Student: The target is an AAA family ATPase from a Deltaproteobacteria bacterium, with this sequence: MKILLTGPPGIGKTTVIQRTLKGIDLKAGGFFTQEMRREGRRIGFVLKTLEGEEGVLAHVDYKGKYRVGRYGVDLSLFEAMALPVLERALQEKEIIVIDEIGKMELLSQRFREVVIQILDQGQRHLLGVIHQKREPFADSIKKREDVEVTVVNYQNRDELPSQIIMRLKRQRG

The starting design is a 65-residue minibinder: MRLRARMYRRGAGVPDPASGRDYLFEATFPADTPEERIRRFFAAAARSRGLDPDDTVVDIEEIPD

Backbone model:
Amino acid sequence: MKILLTGPPGIGKTTVIQRTLKGIDLKAGGFFTQEMRREGRRIGFVLKTLEGEEGVLAHVDYKGKYRVGRYGVDLSLFEAMALPVLERALQEKEIIVIDEIGKMELLSQRFREVVIQILDQGQRHLLGVIHQKREPFADSIKKREDVEVTVVNYQNRDELPSQIIMRLKRQRG
Amino acid sequence: MRLRARMYRRGAGVPDPASGRDYLFEATFPADTPEERIRRFFAAAARSRGLDPDDTVVDIEEIPD
Repeated sequence: MKILLTGPPGIGKTTVIQRTLKGIDLKAGGFFTQEMRREGRRIGFVLKTLEGEEGVLAHVDYKGKYRVGRYGVDLSLFEAMALPVLERALQEKEIIVIDEIGKMELLSQRFREVVIQILDQGQRHLLGVIHQKREPFADSIKKREDVEVTVVNYQNRDELPSQIIMRLKRQRG
Repeated sequence: MRLRARMYRRGAGVPDPASGRDYLFEATFPADTPEERIRRFFAAAARSRGLDPDDTVVDIEEIPD
């Protein structure tokens, strides 16, 4: 089962995934991103793997050669942290988490290739977040018949975890 | 407590991590992470940057949350 959540920033997409994982007895692997804030303003993003590794993915003060909007992106850190955990998840985990397939992550061609590997296999579930705005790679994923894209909104966000949990349990048994 | 790990090139003029300029990669881990897992993580990180892990050194330090 391959489910990708989309919707505006702050609507609760990451929370839906976290609550879903809390309610299932499946081995999970992959990563989340989390906003960094200073005085109420977003200044960057932390990458957190489900294996407990953490690093700064992007920051307003980062001076590297990759940028998205006002954030410098540490693509080398992203590839070093995210790709190995996804590759292990493909071999060892029951559900793969990607938060998110977004502009920063899609700077990595190697990540694009791993995402396609995850989408083309049938043994492991995918539960992730995908960029809401137009982007050619993300748009191609949203058009796949084997991918379910769910828009998270205020009306559905509180029920989505239990709905996803029930579907995952039904497929196992 | 967490563990902070930093990867450096072996034999480079990197006498002091406190200078903050000479590490290639830094990550933090839960305090109970086995050292072998951290070293395996950084071996993979070295290869992802086109480096032989044998040409790197990993320094691991306990830090406050």

How does it sit on the target?

Tutor: All structures and binding changes here are predictions, not measurements. The binder's second strand lies along a target strand, with Thr28 making a backbone hydrogen bond to target Glu54. Nearby, binder Arg2, Phe29 and Pro30 meet target Gly52 through Glu54. Binder Phe25, Phe41 and Arg49 rest on the target's helical residues Leu77, Met81 and Ser76, respectively. This is our first baseline, the best design so far.

Student: Binder Arg2, on the first strand, hydrogen-bonds to the target's Gly52 backbone and lies against Glu54, forming a salt bridge. Would the mutation R2Y be expected to raise or lower binding?

Tutor: Lower it, most likely. The variant has no reliable bound structure. Tyrosine is uncharged, so losing the salt bridge is a plausible cause.

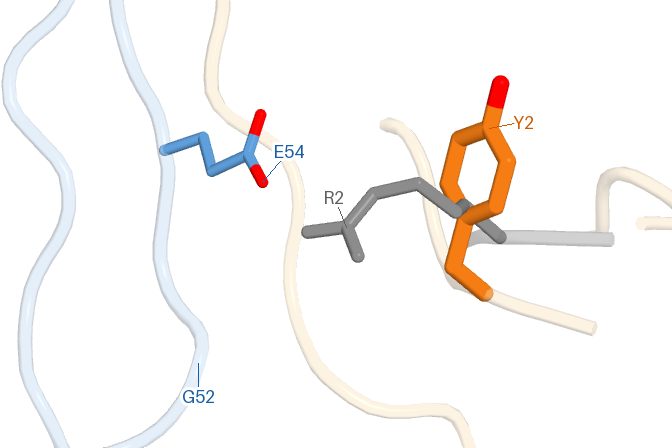
R2Y near target Gly52 and Glu54, with the old side chain gray, the new one orange and target residues blue. Only one of the repeated predictions is pictured each time, with dashes for its possible hydrogen bonds; the text counts only contacts that most of the models share.

Student: R2K/A27G changes that arginine and binder Ala27, which grazes target Glu54. Which binds more strongly, variant or baseline?

Tutor: The baseline is predicted to, and the variant's placement is uncertain. Lysine keeps the charge but may miss arginine's hydrogen-bonding geometry, while glycine may loosen the strand. Either could be responsible.

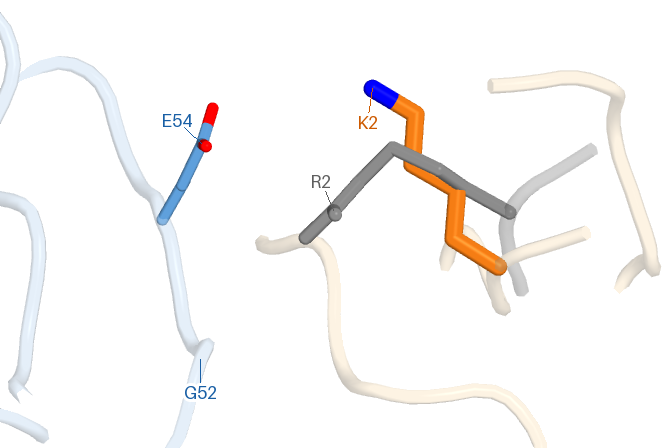
R2K beside target Gly52 and Glu54.

Student: Is R2E/A27G, at the same positions, anything to worry about?

Tutor: Yes, binding is predicted to worsen, and no convincing complex emerges. Glutamate could repel target Glu54, although the accompanying glycine again clouds the cause.

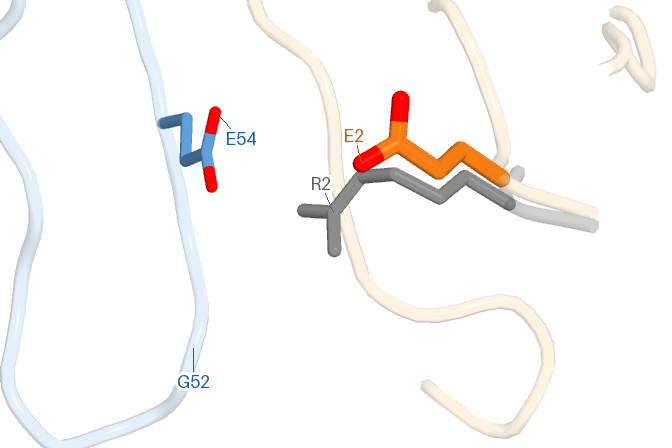
R2E beside target Gly52 and Glu54.

Student: Binder Pro30 sits in a loop against target Gly52. Is P30A affinity-enhancing, affinity-reducing or neutral?

Tutor: Affinity-reducing, by prediction, with no dependable contacts to inspect. Proline's ring may both cover Gly52 and hold the loop in shape, which alanine would do less well.

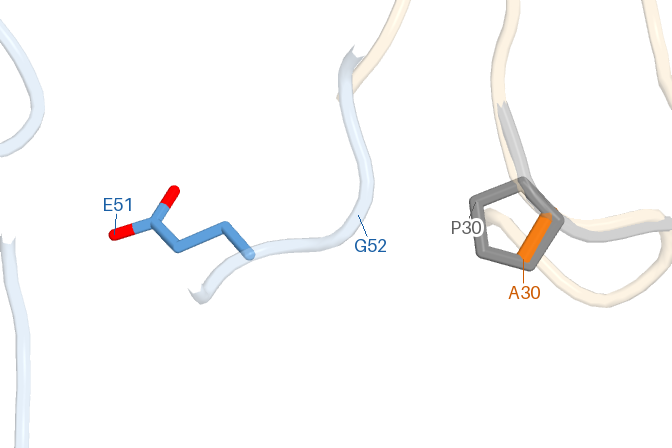
P30A with target Glu51 and Gly52.

Student: Back at the arginine that pairs with target Glu54, does R2N improve binding?

Tutor: No, it is expected to bind worse, and its position on the target is unclear. Asparagine can donate hydrogen bonds but is short and neutral, suggesting that polarity alone is insufficient here.

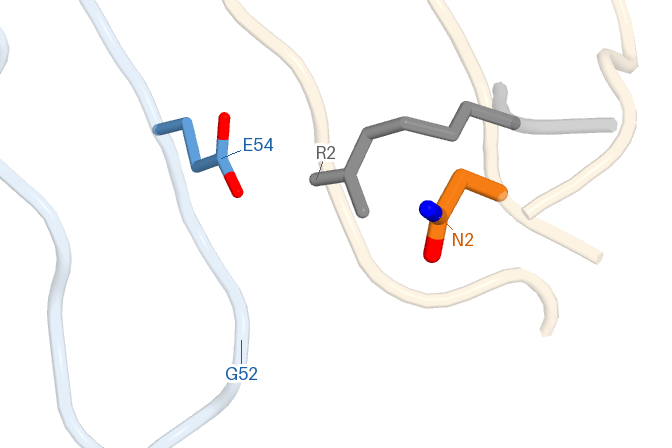
R2N near target Gly52 and Glu54.

Student: Binder Phe25, on the second strand, rests against target Leu77. Does F25I send binding up, down or leave it flat?

Tutor: Up, by a large predicted margin, making this the new baseline. Ile25 only brushes target Asp74, Ser76 and Leu77, but binder Ser48 now meets Ser76, and binder Arg49 hydrogen-bonds to target Tyr62. Isoleucine suits strands, and removing the bulky ring may let the binder's first helix settle closer.

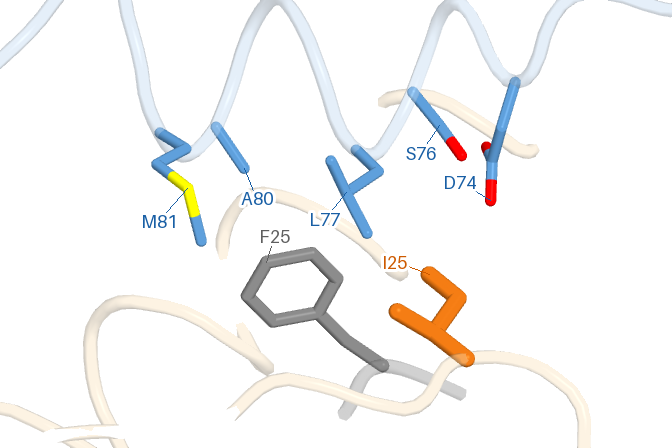
F25I among target Asp74, Ser76, Leu77, Ala80 and Met81.

Student: Binder Phe29 lies against target Glu53. Would F29D raise or lower binding relative to this baseline?

Tutor: It is predicted to lower it sharply, leaving no trustworthy bound arrangement. Aspartate removes a broad packing surface and probably puts a negative charge beside the glutamate.

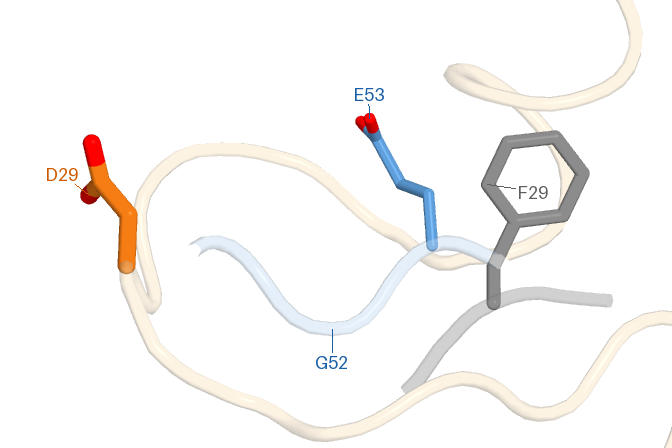
F29D near target Gly52 and Glu53, with the variant laid onto the earlier design's pose.

Student: Binder Phe41, on the first helix, covers target Ala80 and Met81. How does F41S rank against the baseline?

Tutor: The baseline is computed to bind more strongly. Ser41 scarcely reaches target Ala80 and Pro84. The binder's second strand gains contacts, but the new ones from Ser48 and Arg49 disappear. A small polar side chain probably leaves this hydrophobic patch poorly covered.

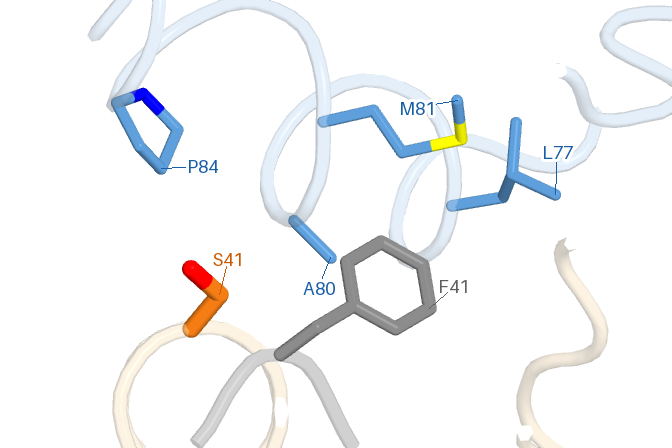
F41S facing target Leu77, Ala80, Met81 and Pro84.

Student: Binder Ile25 skims the target around Leu77, while Arg49 contacts target Tyr62 and Ser76. Should I25F/R49H concern me?

Tutor: Yes, predicted binding is far worse. Phe25 returns to Leu77 and His49 touches Ser76, but the Tyr62 hydrogen bond and binder Ser48's packing are lost. Undoing F25I could explain much of this, so histidine's own effect is unknown.

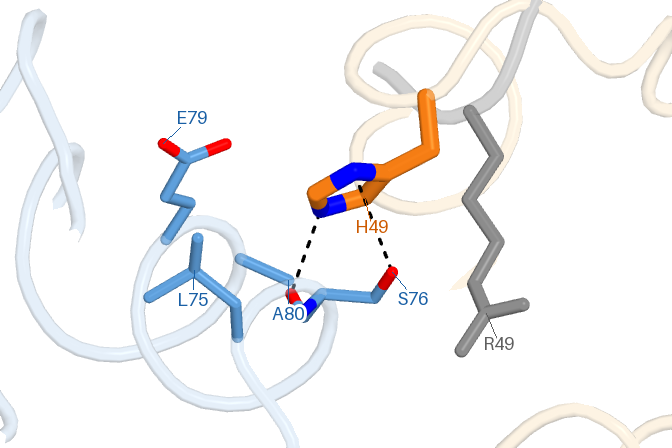
R49H near target Leu75, Ser76, Glu79 and Ala80, with the old binder laid onto the new pose.

Student: How would you classify F41H, which changes the ring over target Ala80 and Met81?

Tutor: As strongly affinity-reducing in the prediction, with no credible docking. Histidine is aromatic, but its polar nitrogens probably suit this nonpolar surface poorly.

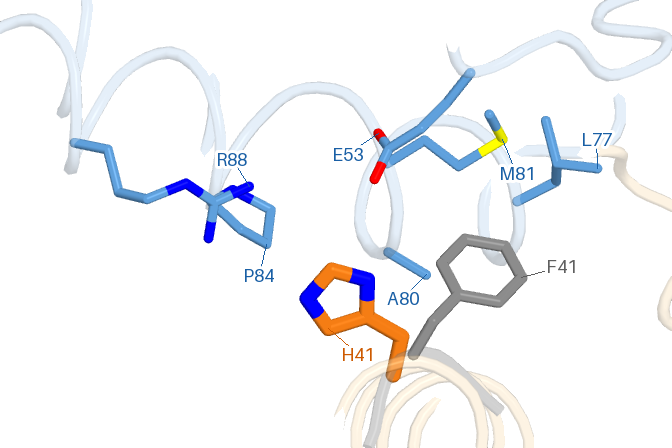
F41H with surrounding target residues, including Leu77, Ala80, Met81 and Pro84.

Student: Binder Ala44, on the same helix, just reaches target Ala80. Does A44R make it bind better?

Tutor: Yes, predicted binding goes up, and A44R joins F25I in the baseline. Arg44 lies against target Ala80 and Pro84, so its long side chain seems to cover surface that alanine cannot.

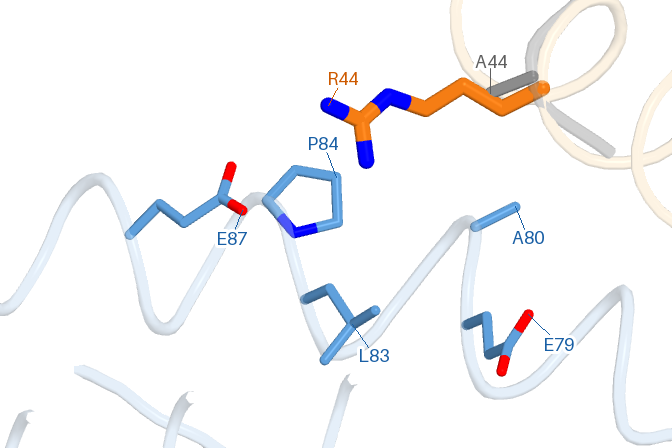
A44R alongside target Glu79, Ala80, Leu83, Pro84 and Glu87.

Student: Binder Ala27 lightly touches target Glu54 and Met81, and Phe41 now covers target Leu77, Ala80 and Met81. Up, down or flat for A27S/F41Y?

Tutor: Down, steeply, in the prediction, and the variant cannot be placed with confidence. Each mutation adds a hydroxyl near Met81 that could be costly to bury, but their effects cannot be separated.

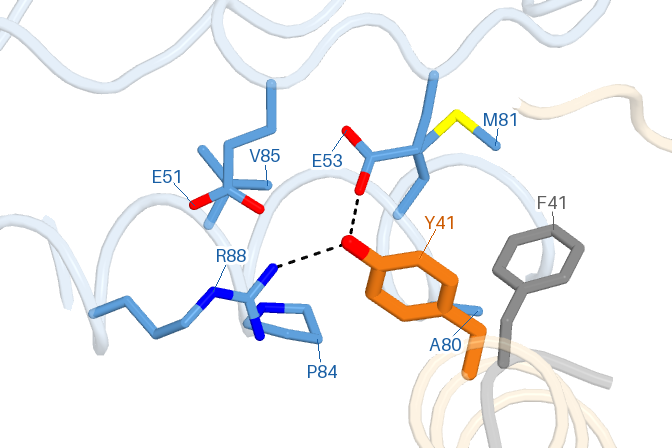
F41Y amid target residues including Glu53, Ala80, Met81 and Pro84.

Student: Binder Ser19, in a loop, grazes target Tyr62. Would S19L be expected to raise or lower binding?

Tutor: Lower it, most likely. Yet Leu19 sits against Tyr62, binder Ser48 gains a hydrogen bond to target Glu79, and packing increases elsewhere. The contacts don't explain the decline.

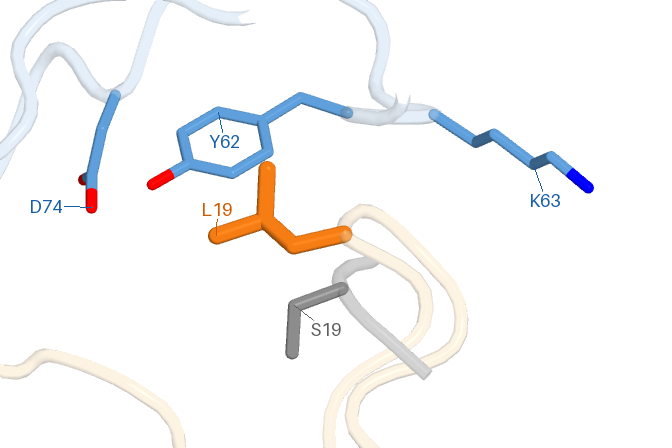
S19L near target Tyr62, Lys63 and Asp74.

Student: S19A/I25F changes that serine and the isoleucine skimming target Asp74, Ser76 and Leu77. Which is stronger, variant or baseline?

Tutor: The baseline, by a wide predicted margin. Ala19 meets target Tyr62 and Phe25 presses on Ser76 and Leu77, but binder Ala18 and Phe41 lose their packing on target Tyr62 and Ala80, respectively. This fits the idea that the larger ring disturbs the binder's seating, though Ala19 may contribute.

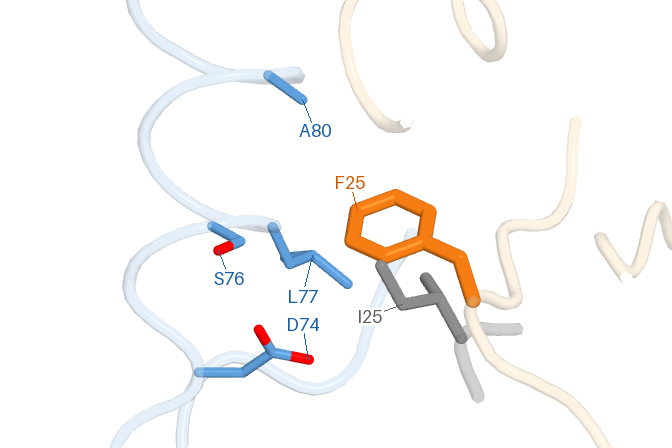
I25F beside target Asp74, Ser76, Leu77 and Ala80.

Student: Binder Phe29 rests on target Glu53, and binder Ala45 brushes target Ser76 and Ala80. Is F29H/A45K a cause for concern?

Tutor: Yes, binding is predicted to worsen greatly, with no reliable complex. Histidine may pack less well than phenylalanine, or lysine may crowd the space between the helices. Neither is isolated here.

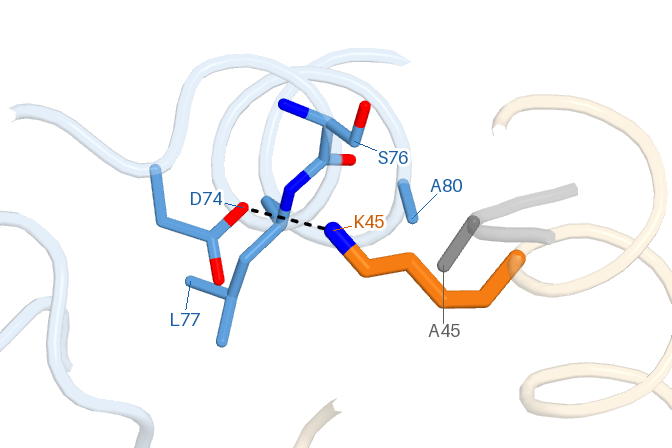
A45K facing target Asp74, Ser76, Leu77 and Ala80.

Student: In this baseline, binder Arg49 hydrogen-bonds to target Tyr62 and Ser76 and forms a salt bridge with Asp74. Is R49N enhancing, reducing or neutral?

Tutor: About neutral for predicted affinity, so the baseline keeps arginine. Asn49 retains the Ser76 hydrogen bond. Binder Ala18 loses its contacts, but binder Arg21 takes up Tyr62 and the Asp74 salt bridge, which may compensate.

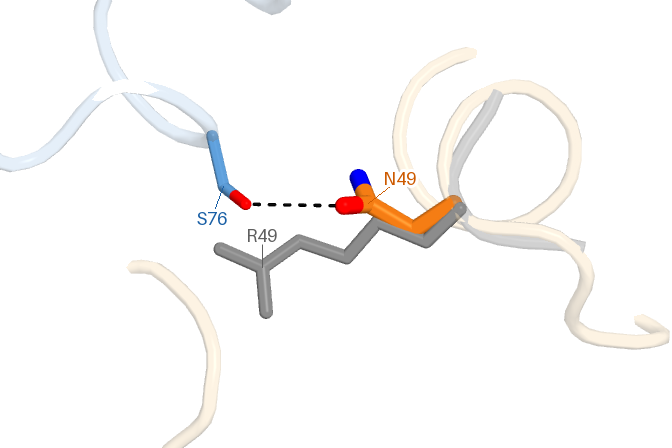
R49N beside target Ser76, with the old binder laid onto the new pose.

Student: Binder Thr28 pairs its backbone with target Glu54. Does T28P improve binding?

Tutor: No, it is expected to bind far worse, and no clear binding mode remains. Proline lacks a backbone amide hydrogen and distorts strands, so it probably breaks the pairing.

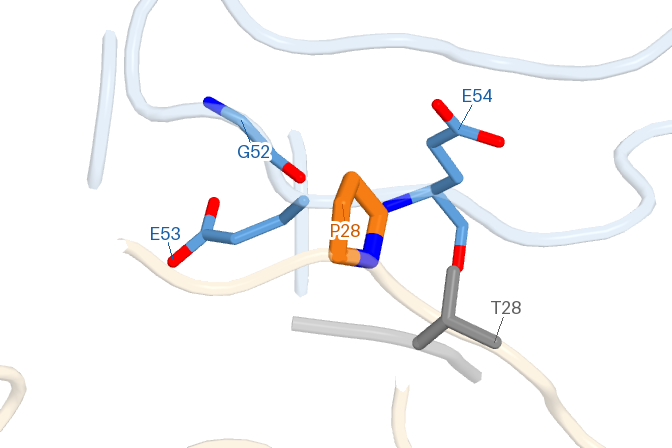
T28P near target Gly52, Glu53 and Glu54, with the variant laid onto the earlier design's pose.

Student: Binder Ala18 touches target Tyr62 and shares a backbone hydrogen bond with Lys63, while binder Phe41 covers target Leu77, Ala80 and Met81. Up, down or flat for A18V/F41L?

Tutor: Roughly flat, as computed, so neither mutation is kept. Val18 preserves those contacts and adds packing against Lys63. Leu41 still covers Ala80 and Met81, while binder Ile25 takes up Leu77. Leucine's nonpolar bulk may be enough, although valine could be masking a cost.

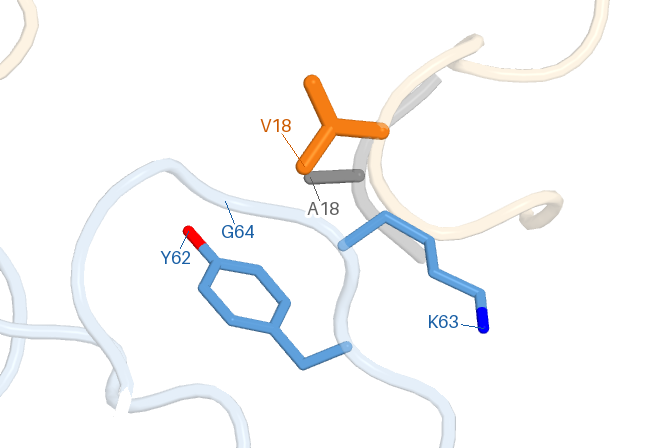
A18V next to target Tyr62, Lys63 and Gly64.

Student: Binder Ser48 rests on target Ser76, and Arg49 bonds with target Tyr62, Asp74 and Ser76. Would S48R/R49M be expected to raise or lower binding?

Tutor: Raise it, most likely, and both mutations enter the baseline. Arg48 stretches across target Glu79, Leu83 and Arg110, despite Arg110's like charge, and Met49 lies against Ser76. Binder Arg21 gains packing on Tyr62, while Ala18 loses its contacts and Arg44 leaves target Ala80. Wider coverage of the target's helices may outweigh those losses, but neither mutation can take the credit alone.

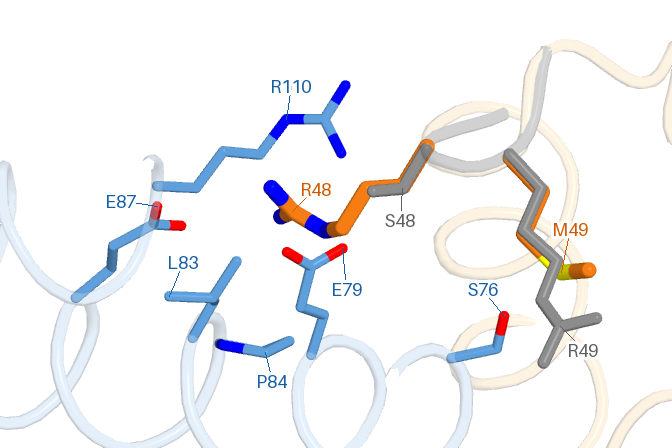
S48R/R49M near target Ser76, Glu79, Leu83 and Arg110, with the old binder laid onto the new pose.

Student: Which design is best overall?

Tutor: The one carrying F25I/A44R/S48R/R49M, which has a confidently modelled interface and is predicted to bind far better than the start: MRLRARMYRRGAGVPDPASGRDYLIEATFPADTPEERIRRFFARAARRMGLDPDDTVVDIEEIPD

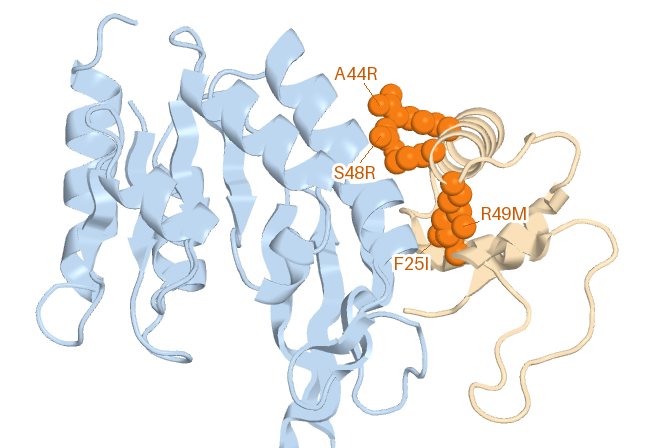
The final complex, with the target pale blue, the binder pale orange and side chains that differ from the start as orange spheres.

Student: What does this target want from a binder?

Tutor: Along target Gly52 through Glu54, the predictions favor a binder strand free to pair at position 28, supported by long, positive Arg2 and the nonpolar rings of Phe29 and Pro30. Over target Ala80 and Met81, they favor a sizeable hydrophobic residue at binder position 41, phenylalanine or perhaps leucine. At binder position 25, compact, branched isoleucine is strongly preferred to phenylalanine.

They also favor long side chains on the binder's helix: Arg44, which in the final design touches target Pro84 and forms a salt bridge with Glu87, and Arg48 together with Met49. Binder position 49 seems not to need a charge when Arg21 pairs with target Asp74.

On the binder, they argue against proline at 28, aspartate at 29, polar residues at 41, leucine at 19 and replacing Arg2 or Pro30. Extra local contact is not always a gain, so the predictions favor side chains that suit the fit of the whole interface.